# Reading an antibody interface with a Pseudomonas syringae protein

The target is a peptidoglycan binding-like domain-containing protein from the Pseudomonas syringae group.

Target sequence: MLATNLPSVSWFQQQLARLGWSTPQTGELDTATRQVIAAFQMHYRPARFYGEPDTQSAAILQVLNHLK

Starting antibody Fv, with heavy (HC) and light (LC) chains each numbered sequentially: VH: EVQLVESGGGLVQPGGSLRLSCSASGFNFSDSYMHWVRQVPGKGLVWISFTGPFPDFTAYADSVRGRFIISRDNAKNTLYLEMNNLRGEDTAVYYCARETPHSGDWGQGTLVTVSS VL: DIQLTQSPDSLAVSLGERATINCKSSQSSGDLLILTMNLNWYQQRPGQPPRLLIHWGSGRASGVPDRFSGSGFGTDFTLTITSLQAEDVAIYYCQQLSRNSDTFGQGTKLEIK

Computed backbone of the complex, before any changes:
């Protein structure tokens, strides 16, 4: 099931860490978090790597962590 | 308030050059994908180029590749389009546009006319 | 190079009724993890620059009424406008975003019948 709402920054930080990415757990869209999100997007959704949460990135994270 | 103000348009002869500028305010310019899009009056939108925030990543429409150069100056919050070897089909209103995953903002455009 | 074909080229719809605009991409997603393409919708009212209506990754843009909605997957996408109002008279464009280029559809003119 793919995400239909935009999850929190904290959710993104947690899911990226679960996938094995070194990610701050601050709940804030700080510079380090933006960089990890952008690197993730470059890998899995290279059409755009904004460095910001979006619902497509959330869906990809959810699927990847489900397969793990 | 997001503002994008294009400038530098004008009348130029075929084979000539122009440099367009887009002054940006009201957002973190360095974090945004920035675009140039053109529109012949009464016709549809035609994408020209974008530049991304990380890494410095650029792309061009085939019709302008090798003639147009997009660049950005994050210190000045300014987007540029250097247009070389201009042709009649380059006549259009040129828009500066911001892309984020949550919003899209456009300027009012600047007219470029390529005519003998 | 991706081509986007919108249909119809123009339509007239009565006030309060539903308008449907289609956009078809020449290139399938190829993204096996996501069913939707990177496809935005824009509104351009006469004499104005375009305005984002629907972002592919976030849905309706800020300030866009909920009578505007986007759907689709693969190569086929739809913009739906319910409860059509006079201010909805505009040209509507789809845009496909890709890593190395973007493409706009040719536009669909919406008029009040």
């Amino acid at each position: 099931m793919l995400a239909t709402n935009l999850p929190s920054v904290s959710w993104f930080q947690q899911q990226l860490a679960r996938l094995g990415w070194s990610t701050p757990q601050t709940g804030e869209l700080d510079t380090a978090t933006r960089q990890v999100i952008a690197a993730f997007q470059m890998h899995y959704r290279p059409a755009r790597f904004y460095g910001e949460p979006d619902t497509q990135s959330a869906a990809i994270l959810q699927v990847l962590n489900h397969l793990k | 308030e997001v503002q994008l103000v294009e400038s530098g348009g004008g009348l130029v002869q075929p084979g000539g050059s122009l440099r367009l500028s887009c002054s940006a305010s009201g957002f973190n310019f360095s974090d945004s994908y920035m675009h140039w899009v053109r529109q012949v009056p009464g016709k549809g939108l035609v994408w020209i180029s974008f530049t991304g925030p990380f890494p410095d990543f650029t792309a061009y429409a085939d019709s302008v590749r090798g003639r147009f150069i997009i660049s950005r100056d994050n210190a000045k919050n300014t987007l540029y389009l250097e247009m070389n070897n201009l042709r009649g089909e380059d006549t259009a209103v040129y828009y500066c546009a911001r892309e984020t995953p949550h919003s899209g903002d456009w300027g009012q455009g600047t007219l470029v006319t390529v005519s003998s | 190079d991706i081509q986007l074909t919108q249909s119809p080229d123009s339509l007239a719809v009565s006030l309060g009724e539903r308008a449907t605009i289609n956009c078809k991409s020449s290139q399938s997603s190829g993204d096996l993890l996501i069913l939707t393409m990177n496809l935005n919708w824009y509104q351009q009212r006469p004499g104005q620059p375009p305005r984002l209506l629907i972002h592919w990754g976030s849905g309706r843009a800020s300030g866009v009424p909920d009578r505007f909605s986007g759907s689709g997957f693969g190569t086929d996408f739809t913009l739906t406008i319910t409860s059509l109002q006079a201010e909805d008279v505009a040209i509507y464009y789809c845009q496909q975003l890709s890593r190395n280029s973007d493409t706009f559809g040719q536009g669909t003119k919406l008029e009040i019948k």

All structures and binding effects described here are computed predictions, not measurements.

## CDR-H3 and its neighbors

What happens when HC T100D in CDR-H3 is paired with LC L33A in CDR-L1?

Result: The variant scores below the parent sequence. HC Thr100 only grazes target Tyr50, and LC Leu33 has no stable contact. The variant cannot be placed reliably on the target, and the old contacts do not explain the loss.

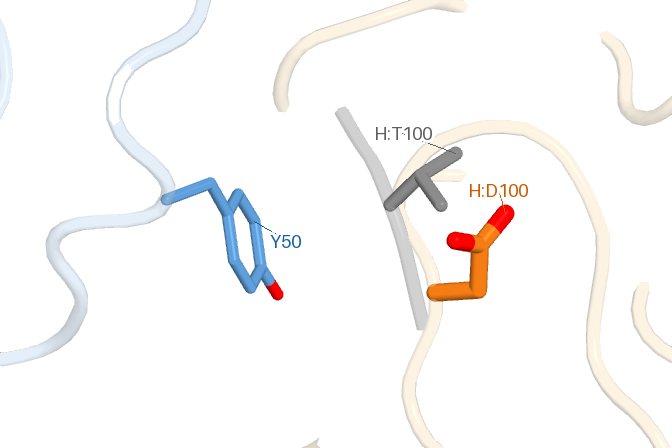
HC T100D beside target Tyr50, with the old side chain gray, the new one orange and the target blue. Throughout, dashed lines are the polar contacts of just the one model drawn; the description keeps to bonds found in a majority of the models.

How does HC Y33H/F54L/E99Q with LC I34T fare?

Result: A predicted loss. In the parent sequence, HC Tyr33 and Glu99 lie against target Arg48 and Tyr50, while HC Phe54 meets target Ala38 and LC Ile34 meets target Ile60. The mutations remove a charge and shrink nonpolar surfaces, but no dependable structure emerges to show which change matters.

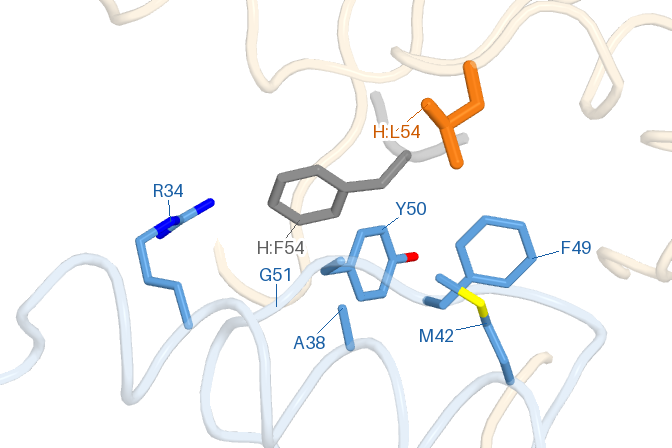
HC F54L overlaid on the parent pose, near target Ala38, Met42, Phe49 and Tyr50.

What does HC E99Y do by itself?

Result: It is predicted to be damaging. HC Glu99 forms a salt bridge with target Arg48 and a hydrogen bond with target Tyr50. The new arrangement is uncertain, but a bulky, neutral tyrosine probably cannot replace that charge pairing.

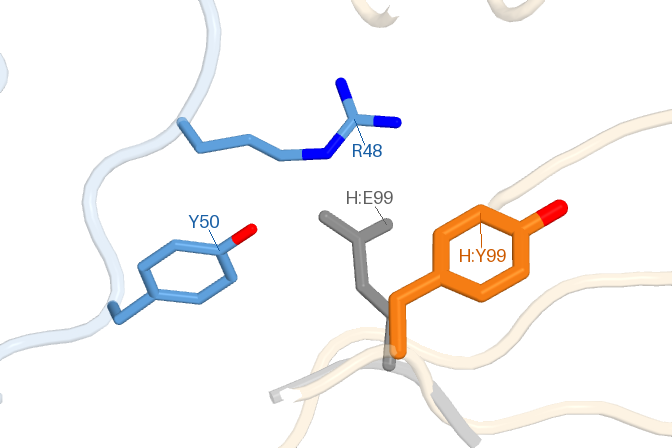
HC E99Y overlaid on the parent pose, with target Arg48 and Tyr50.

## The aromatic side chains

How does HC Y33F/F50E, spanning CDR-H1 and CDR-H2, compare?

Result: It underperforms in silico, with no reliable binding geometry. Both original rings rest against target Arg48, and HC Tyr33 also hydrogen-bonds to the backbone of target Phe49. Losing the tyrosine hydroxyl or the ring at HC position 50 could be responsible.

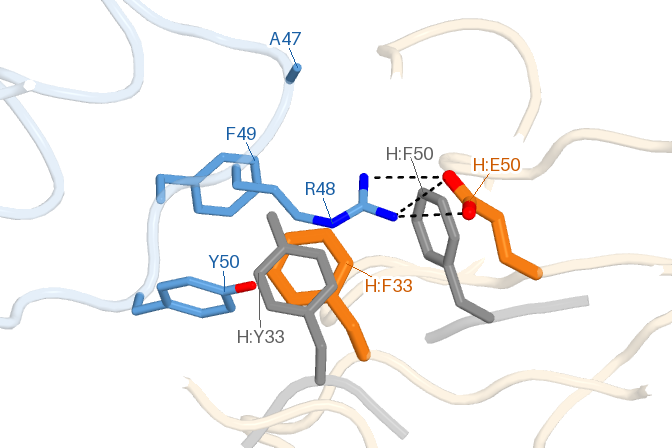
HC Y33F/F50E with target Ala47, Arg48, Phe49 and Tyr50.

What follows from HC Y33R/F57Y together with LC N38L/G57S?

Result: The variant scores below the parent sequence, and its placement is unresolved. Originally, HC Phe57 touches target Phe49, LC Asn38 skims target Arg45 and Ala47, and the LC Gly57 backbone hydrogen-bonds to target Thr55. HC Arg33 might repel target Arg48, though its effect is not isolated.

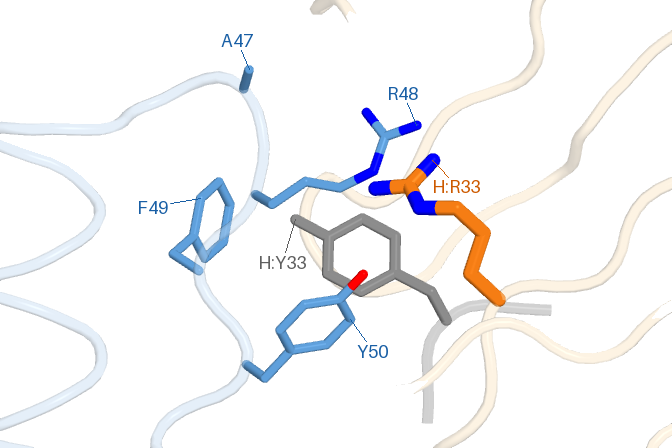
HC Y33R with target Ala47, Arg48, Phe49 and Tyr50.

Where does HC F50Q with LC W56Y, in CDR-L2, land?

Result: The pair is predicted to be tolerated, scoring about level, and is not carried forward. HC Gln50 replaces ring packing with a hydrogen bond to target Arg48. LC Tyr56 loses tryptophan's contact with that arginine but stays against target Arg45 and Gln56, hydrogen-bonding to the former. The polar gains may offset the lost packing.

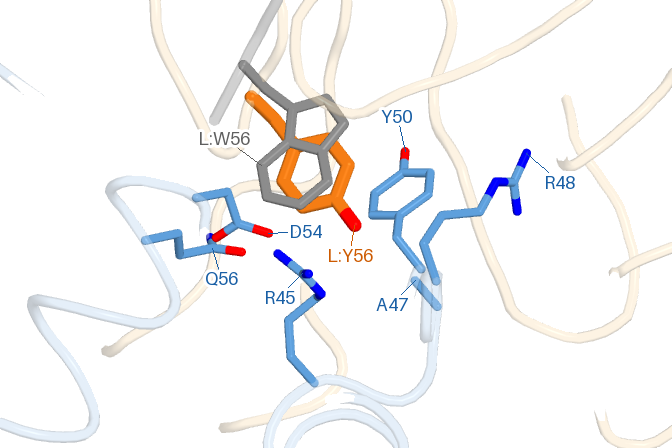
LC W56Y among target Arg45, Arg48, Tyr50 and Gln56.

## The loops around target Arg48 to Glu52

What is the effect of HC G52S/P101A, in CDR-H2 and CDR-H3?

Result: A predicted gain, and this variant becomes the parent sequence. HC Ser52 reaches target Phe49, where glycine had no stable contact. HC Ala101 keeps proline's contacts with target Tyr50 and Glu52 and adds a backbone hydrogen bond to the latter, plausibly because alanine has the amide hydrogen that proline lacks. Elsewhere, LC Trp56 gains a hydrogen bond to target Tyr50, and HC Phe54 leaves target Ala38. Either mutation could account for the gain.

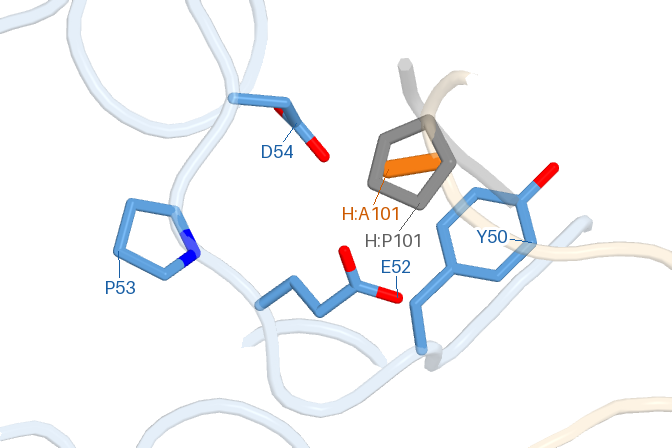
HC P101A with target Tyr50, Glu52, Pro53 and Asp54.

How does HC Y33E/P53S/T100V with LC L97I perform?

Result: It underperforms in silico and yields no trustworthy complex. HC Pro53 and Thr100 make little or no contact beforehand, whereas HC Tyr33 and LC Leu97 both flank target Arg48. Disturbing that packing is one possible cause, and altered loop shape is another.

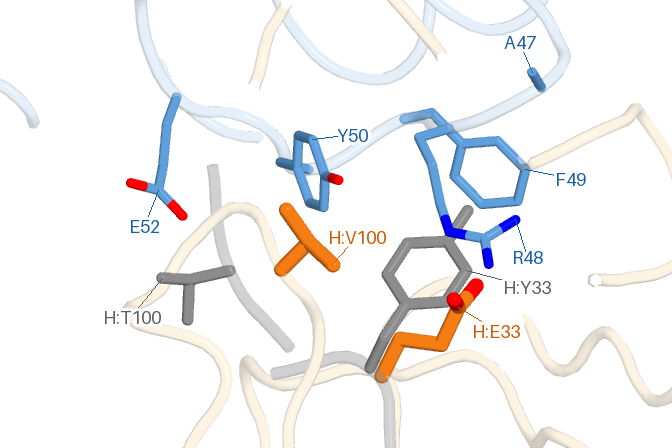
HC Y33E/T100V overlaid on the parent pose, near target Arg48, Phe49, Tyr50 and Glu52.

What about HC F54I/A101I combined with LC M37T/R99L?

Result: A large predicted loss. In the parent sequence, HC Phe54 touches target Gln35, LC Arg99 touches target Pro46, and LC Met37 has no lasting partner. A branched isoleucine may fit poorly where HC Ala101 meets target Tyr50 and Glu52, but the variant's structure is too uncertain to tell.

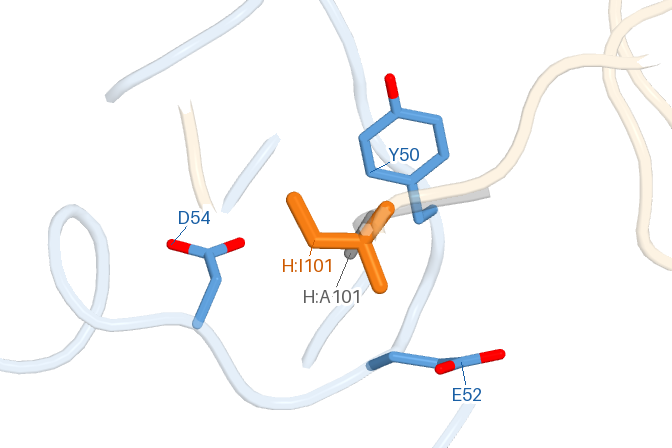
HC A101I with target Tyr50, Glu52 and Asp54.

What does the single CDR-L3 mutation LC D102W do?

Result: It scores far below the parent sequence. LC Asp102 forms a salt bridge with target Arg48, and tryptophan replaces that small acid with a large neutral ring. Although no reliable structure results, the parallel with HC E99Y suggests that this arginine needs both acidic partners.

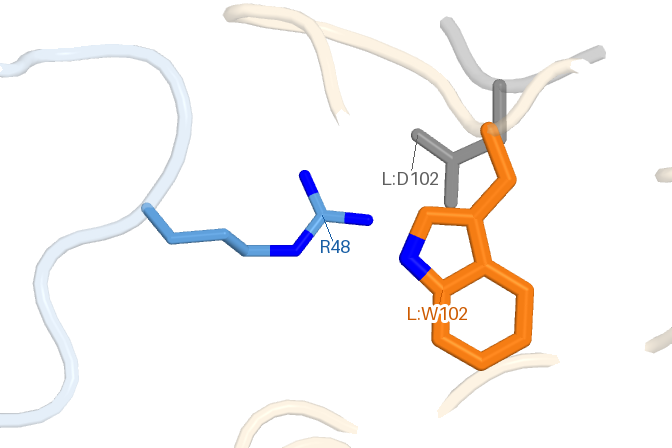
LC D102W overlaid on the parent pose, beside target Arg48.

How does HC Y33F/S52Q with LC L33A/L97Q turn out?

Result: It is predicted to be severely damaging, and its new contacts cannot be assigned. In the current parent sequence, LC Leu33 nestles against target Tyr44, Ile60 and Leu64, so alanine would give up hydrophobic contact. The variant also deletes the HC Tyr33 hydroxyl and puts glutamines at positions facing target Phe49 and Arg48, leaving several possible causes.

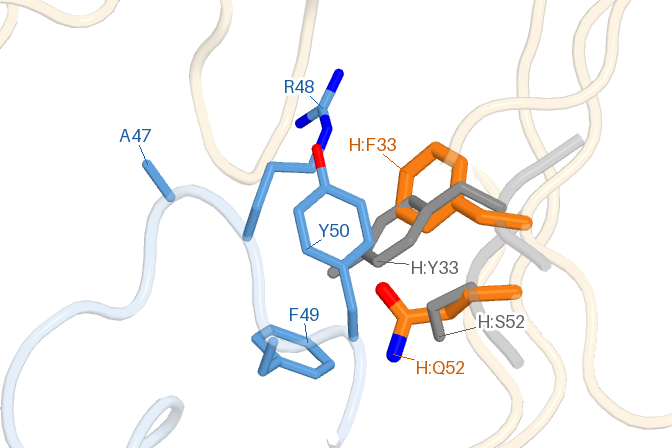
HC Y33F/S52Q with target Ala47, Arg48, Phe49 and Tyr50.

## CDR-H1, CDR-H2 and CDR-L1

What comes of HC F54G with LC T36D?

Result: A predicted loss. Glycine gives up the contact between HC Phe54 and target Gln35, while LC Asp36 only brushes target Gln56, as threonine did. HC Asp31 loses target Arg34, and HC Ser52 loses target Phe49. New light-chain contacts with target Ile60 and Asp54 apparently do not make up for this loosening.

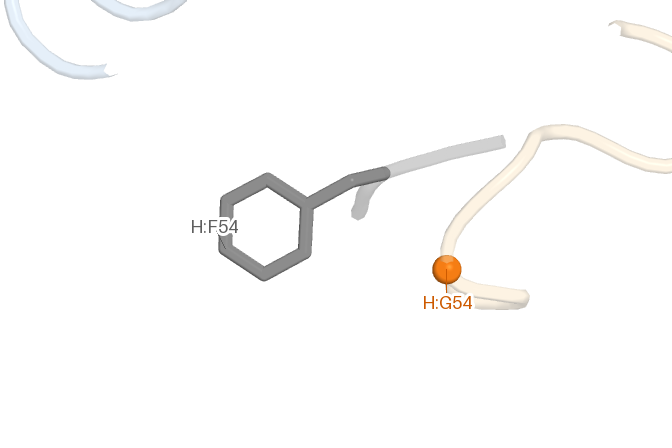
HC F54G with the parent binder overlaid on the new pose, and no target residue near enough to draw.

How does HC S52Y alone compare?

Result: It scores about level with the parent sequence, so serine stays. Tyrosine extends the contact from target Phe49 to Tyr50 and hydrogen-bonds to both backbones, while the salt bridge from HC Asp31 to target Arg34 disappears. There appears to be room for a ring here, but its extra contacts bring no net benefit.

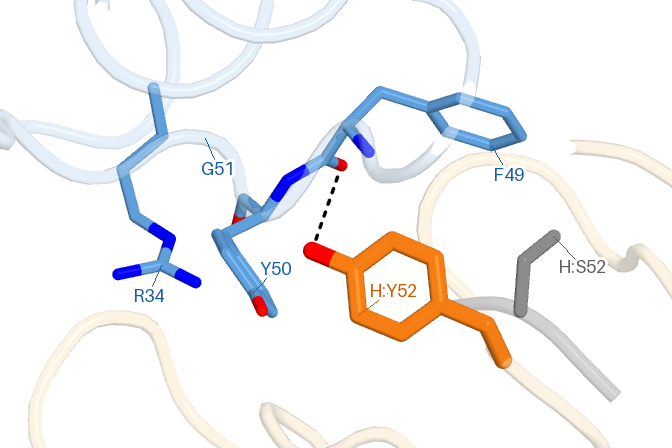
HC S52Y with target Arg34, Phe49, Tyr50 and Gly51.

What happens with HC D31N in CDR-H1?

Result: It outperforms the parent sequence in silico and is carried forward. Asparagine still lies against target Arg34 but cannot form aspartate's salt bridge. Elsewhere, LC Leu32 picks up target Tyr44. The local contacts do not explain the gain, though they suggest that this salt bridge is dispensable.

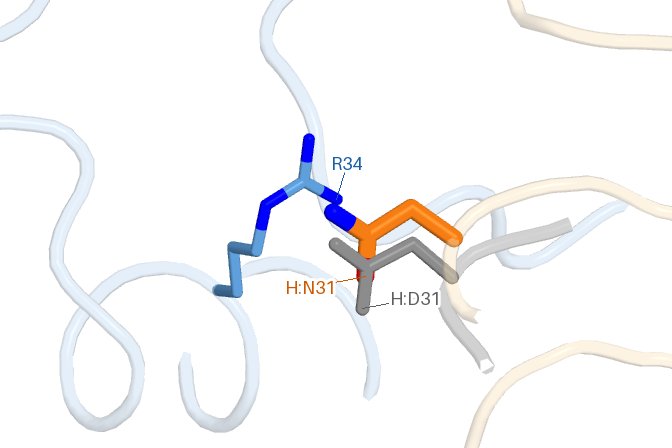
HC D31N beside target Arg34.

How does HC P55I with LC D31N/L35A/S98G fare?

Result: The combination is predicted to be advantageous and becomes the parent sequence. HC Ile55 retains proline's contacts with target Met42 and Phe49, a nonpolar surface suited to isoleucine. Where LC Asp31 only skimmed target Arg45 and Pro46, asparagine hydrogen-bonds to the backbone of target Tyr44 and touches target Ile60. LC Ala35 drops a marginal contact with target Ala59, and LC Gly98 preserves the backbone hydrogen bond to target Arg48.

Nearby, HC Phe54 gains target Tyr50 and LC Ile34 gains target Gln56 and Ala59, while HC Phe57, HC His102 and LC Leu32 lose some packing. No single mutation can be credited.

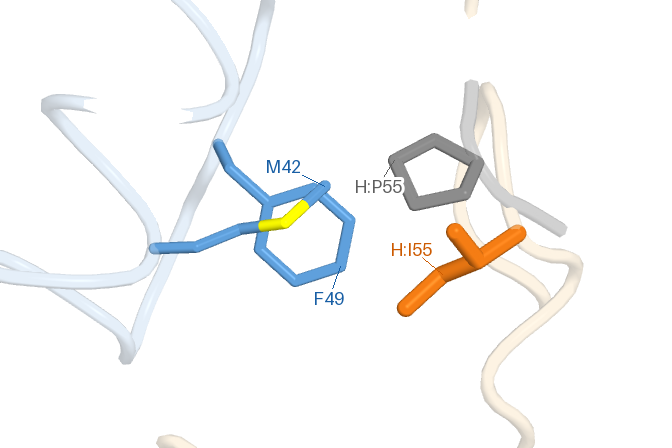
HC P55I with target Met42 and Phe49.

## CDR-L3 and target Arg48

What is the outcome of HC S32Y with LC L97R?

Result: A large predicted loss. HC Tyr32 just reaches target Arg34 and Glu52, where serine had no stable partner. LC Arg97 lies against target Arg48, as leucine did, and adds a hydrogen bond to target Tyr50. However, LC Asn31 loses target Tyr44 and Ile60, and LC Ile34 loses target Gln56, which may outweigh the new bond.

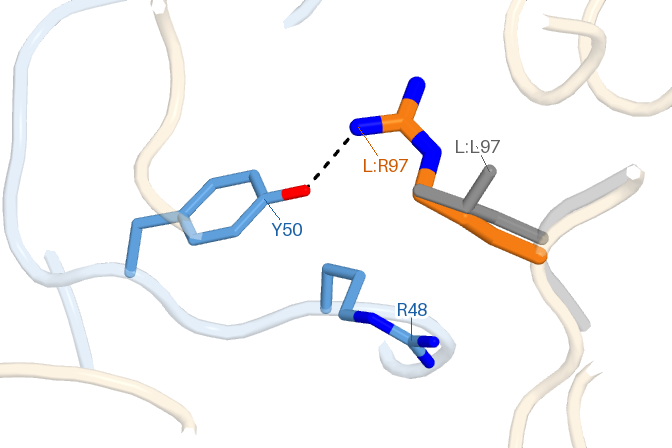
LC L97R, from the variant with HC S32Y, beside target Arg48 and Tyr50.

And if LC L97R is paired with HC G104S?

Result: This variant scores below the parent sequence. Neither glycine nor serine at HC position 104 holds a target contact. LC Arg97 brings a positive charge close to target Arg48, and the same CDR-L1 contacts disappear, although LC Met37 gains target Thr55 and Gln56.

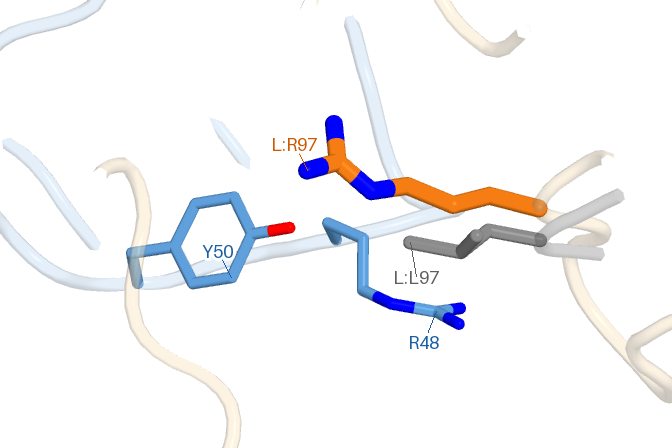
LC L97R, from the variant with HC G104S, beside target Arg48 and Tyr50.

What does LC L97R do on its own?

Result: It underperforms by a wide margin in silico, so this mutation suffices for a loss. Arginine again sits beside target Arg48, and LC Asn31 again loses target Tyr44 and Ile60. Across these variants, the likely problem is a long, positive side chain next to a like charge, with knock-on changes in CDR-L1. The contacts do not explain the milder loss alongside HC G104S.

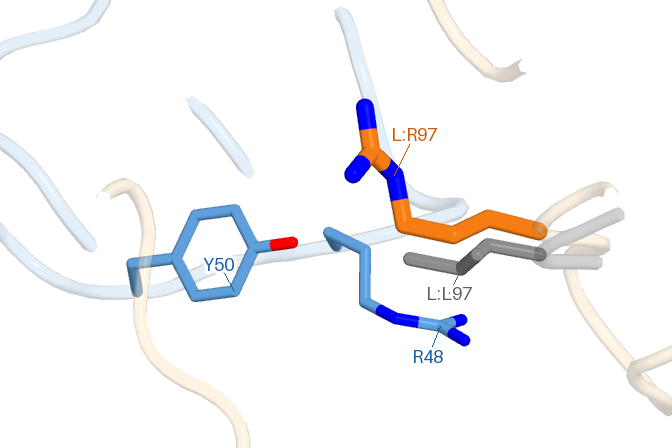
LC L97R alone, beside target Arg48 and Tyr50.

## The whole interface

The best design carries HC D31N/G52S/P55I/P101A and LC D31N/L35A/S98G. It scores far above the starting antibody, and its interface is predicted with confidence.

Final sequence: VH: EVQLVESGGGLVQPGGSLRLSCSASGFNFSNSYMHWVRQVPGKGLVWISFTSPFIDFTAYADSVRGRFIISRDNAKNTLYLEMNNLRGEDTAVYYCARETAHSGDWGQGTLVTVSS VL: DIQLTQSPDSLAVSLGERATINCKSSQSSGNLLIATMNLNWYQQRPGQPPRLLIHWGSGRASGVPDRFSGSGFGTDFTLTITSLQAEDVAIYYCQQLGRNSDTFGQGTKLEIK

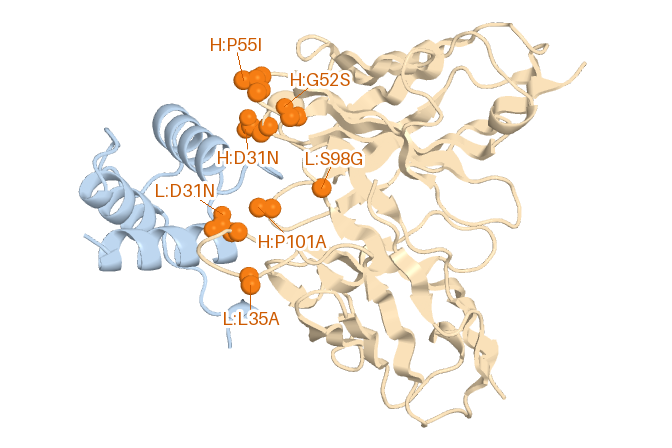
The final complex, with the target pale blue, the binder pale orange and side chains that differ from the start as orange spheres.

The predictions favor a binder built around target Arg48, Phe49 and Tyr50. Acids at HC 99 and LC 102 pair with the arginine, while HC Tyr33, HC Phe50 and LC Leu97 surround it. Every variant that replaces HC Tyr33 scores lower, although none changes it alone.

Around this center, the favored design has serine at HC 52, where tyrosine is also tolerated, and alanine at HC 101, whose backbone bonds to target Glu52. Nonpolar side chains at HC 54 and 55 cover target Ala38, Met42 and Phe49, and those at LC 33 and 34 meet the target helix bearing Ile60 and Val63. Neutral asparagine is favored at HC 31 and, as part of a combination, at LC 31.

The predictions argue against replacing either central acid with an aromatic residue or placing a positive charge at LC 97. They also caution against adding a hydrogen bond at the expense of contacts elsewhere in the interface.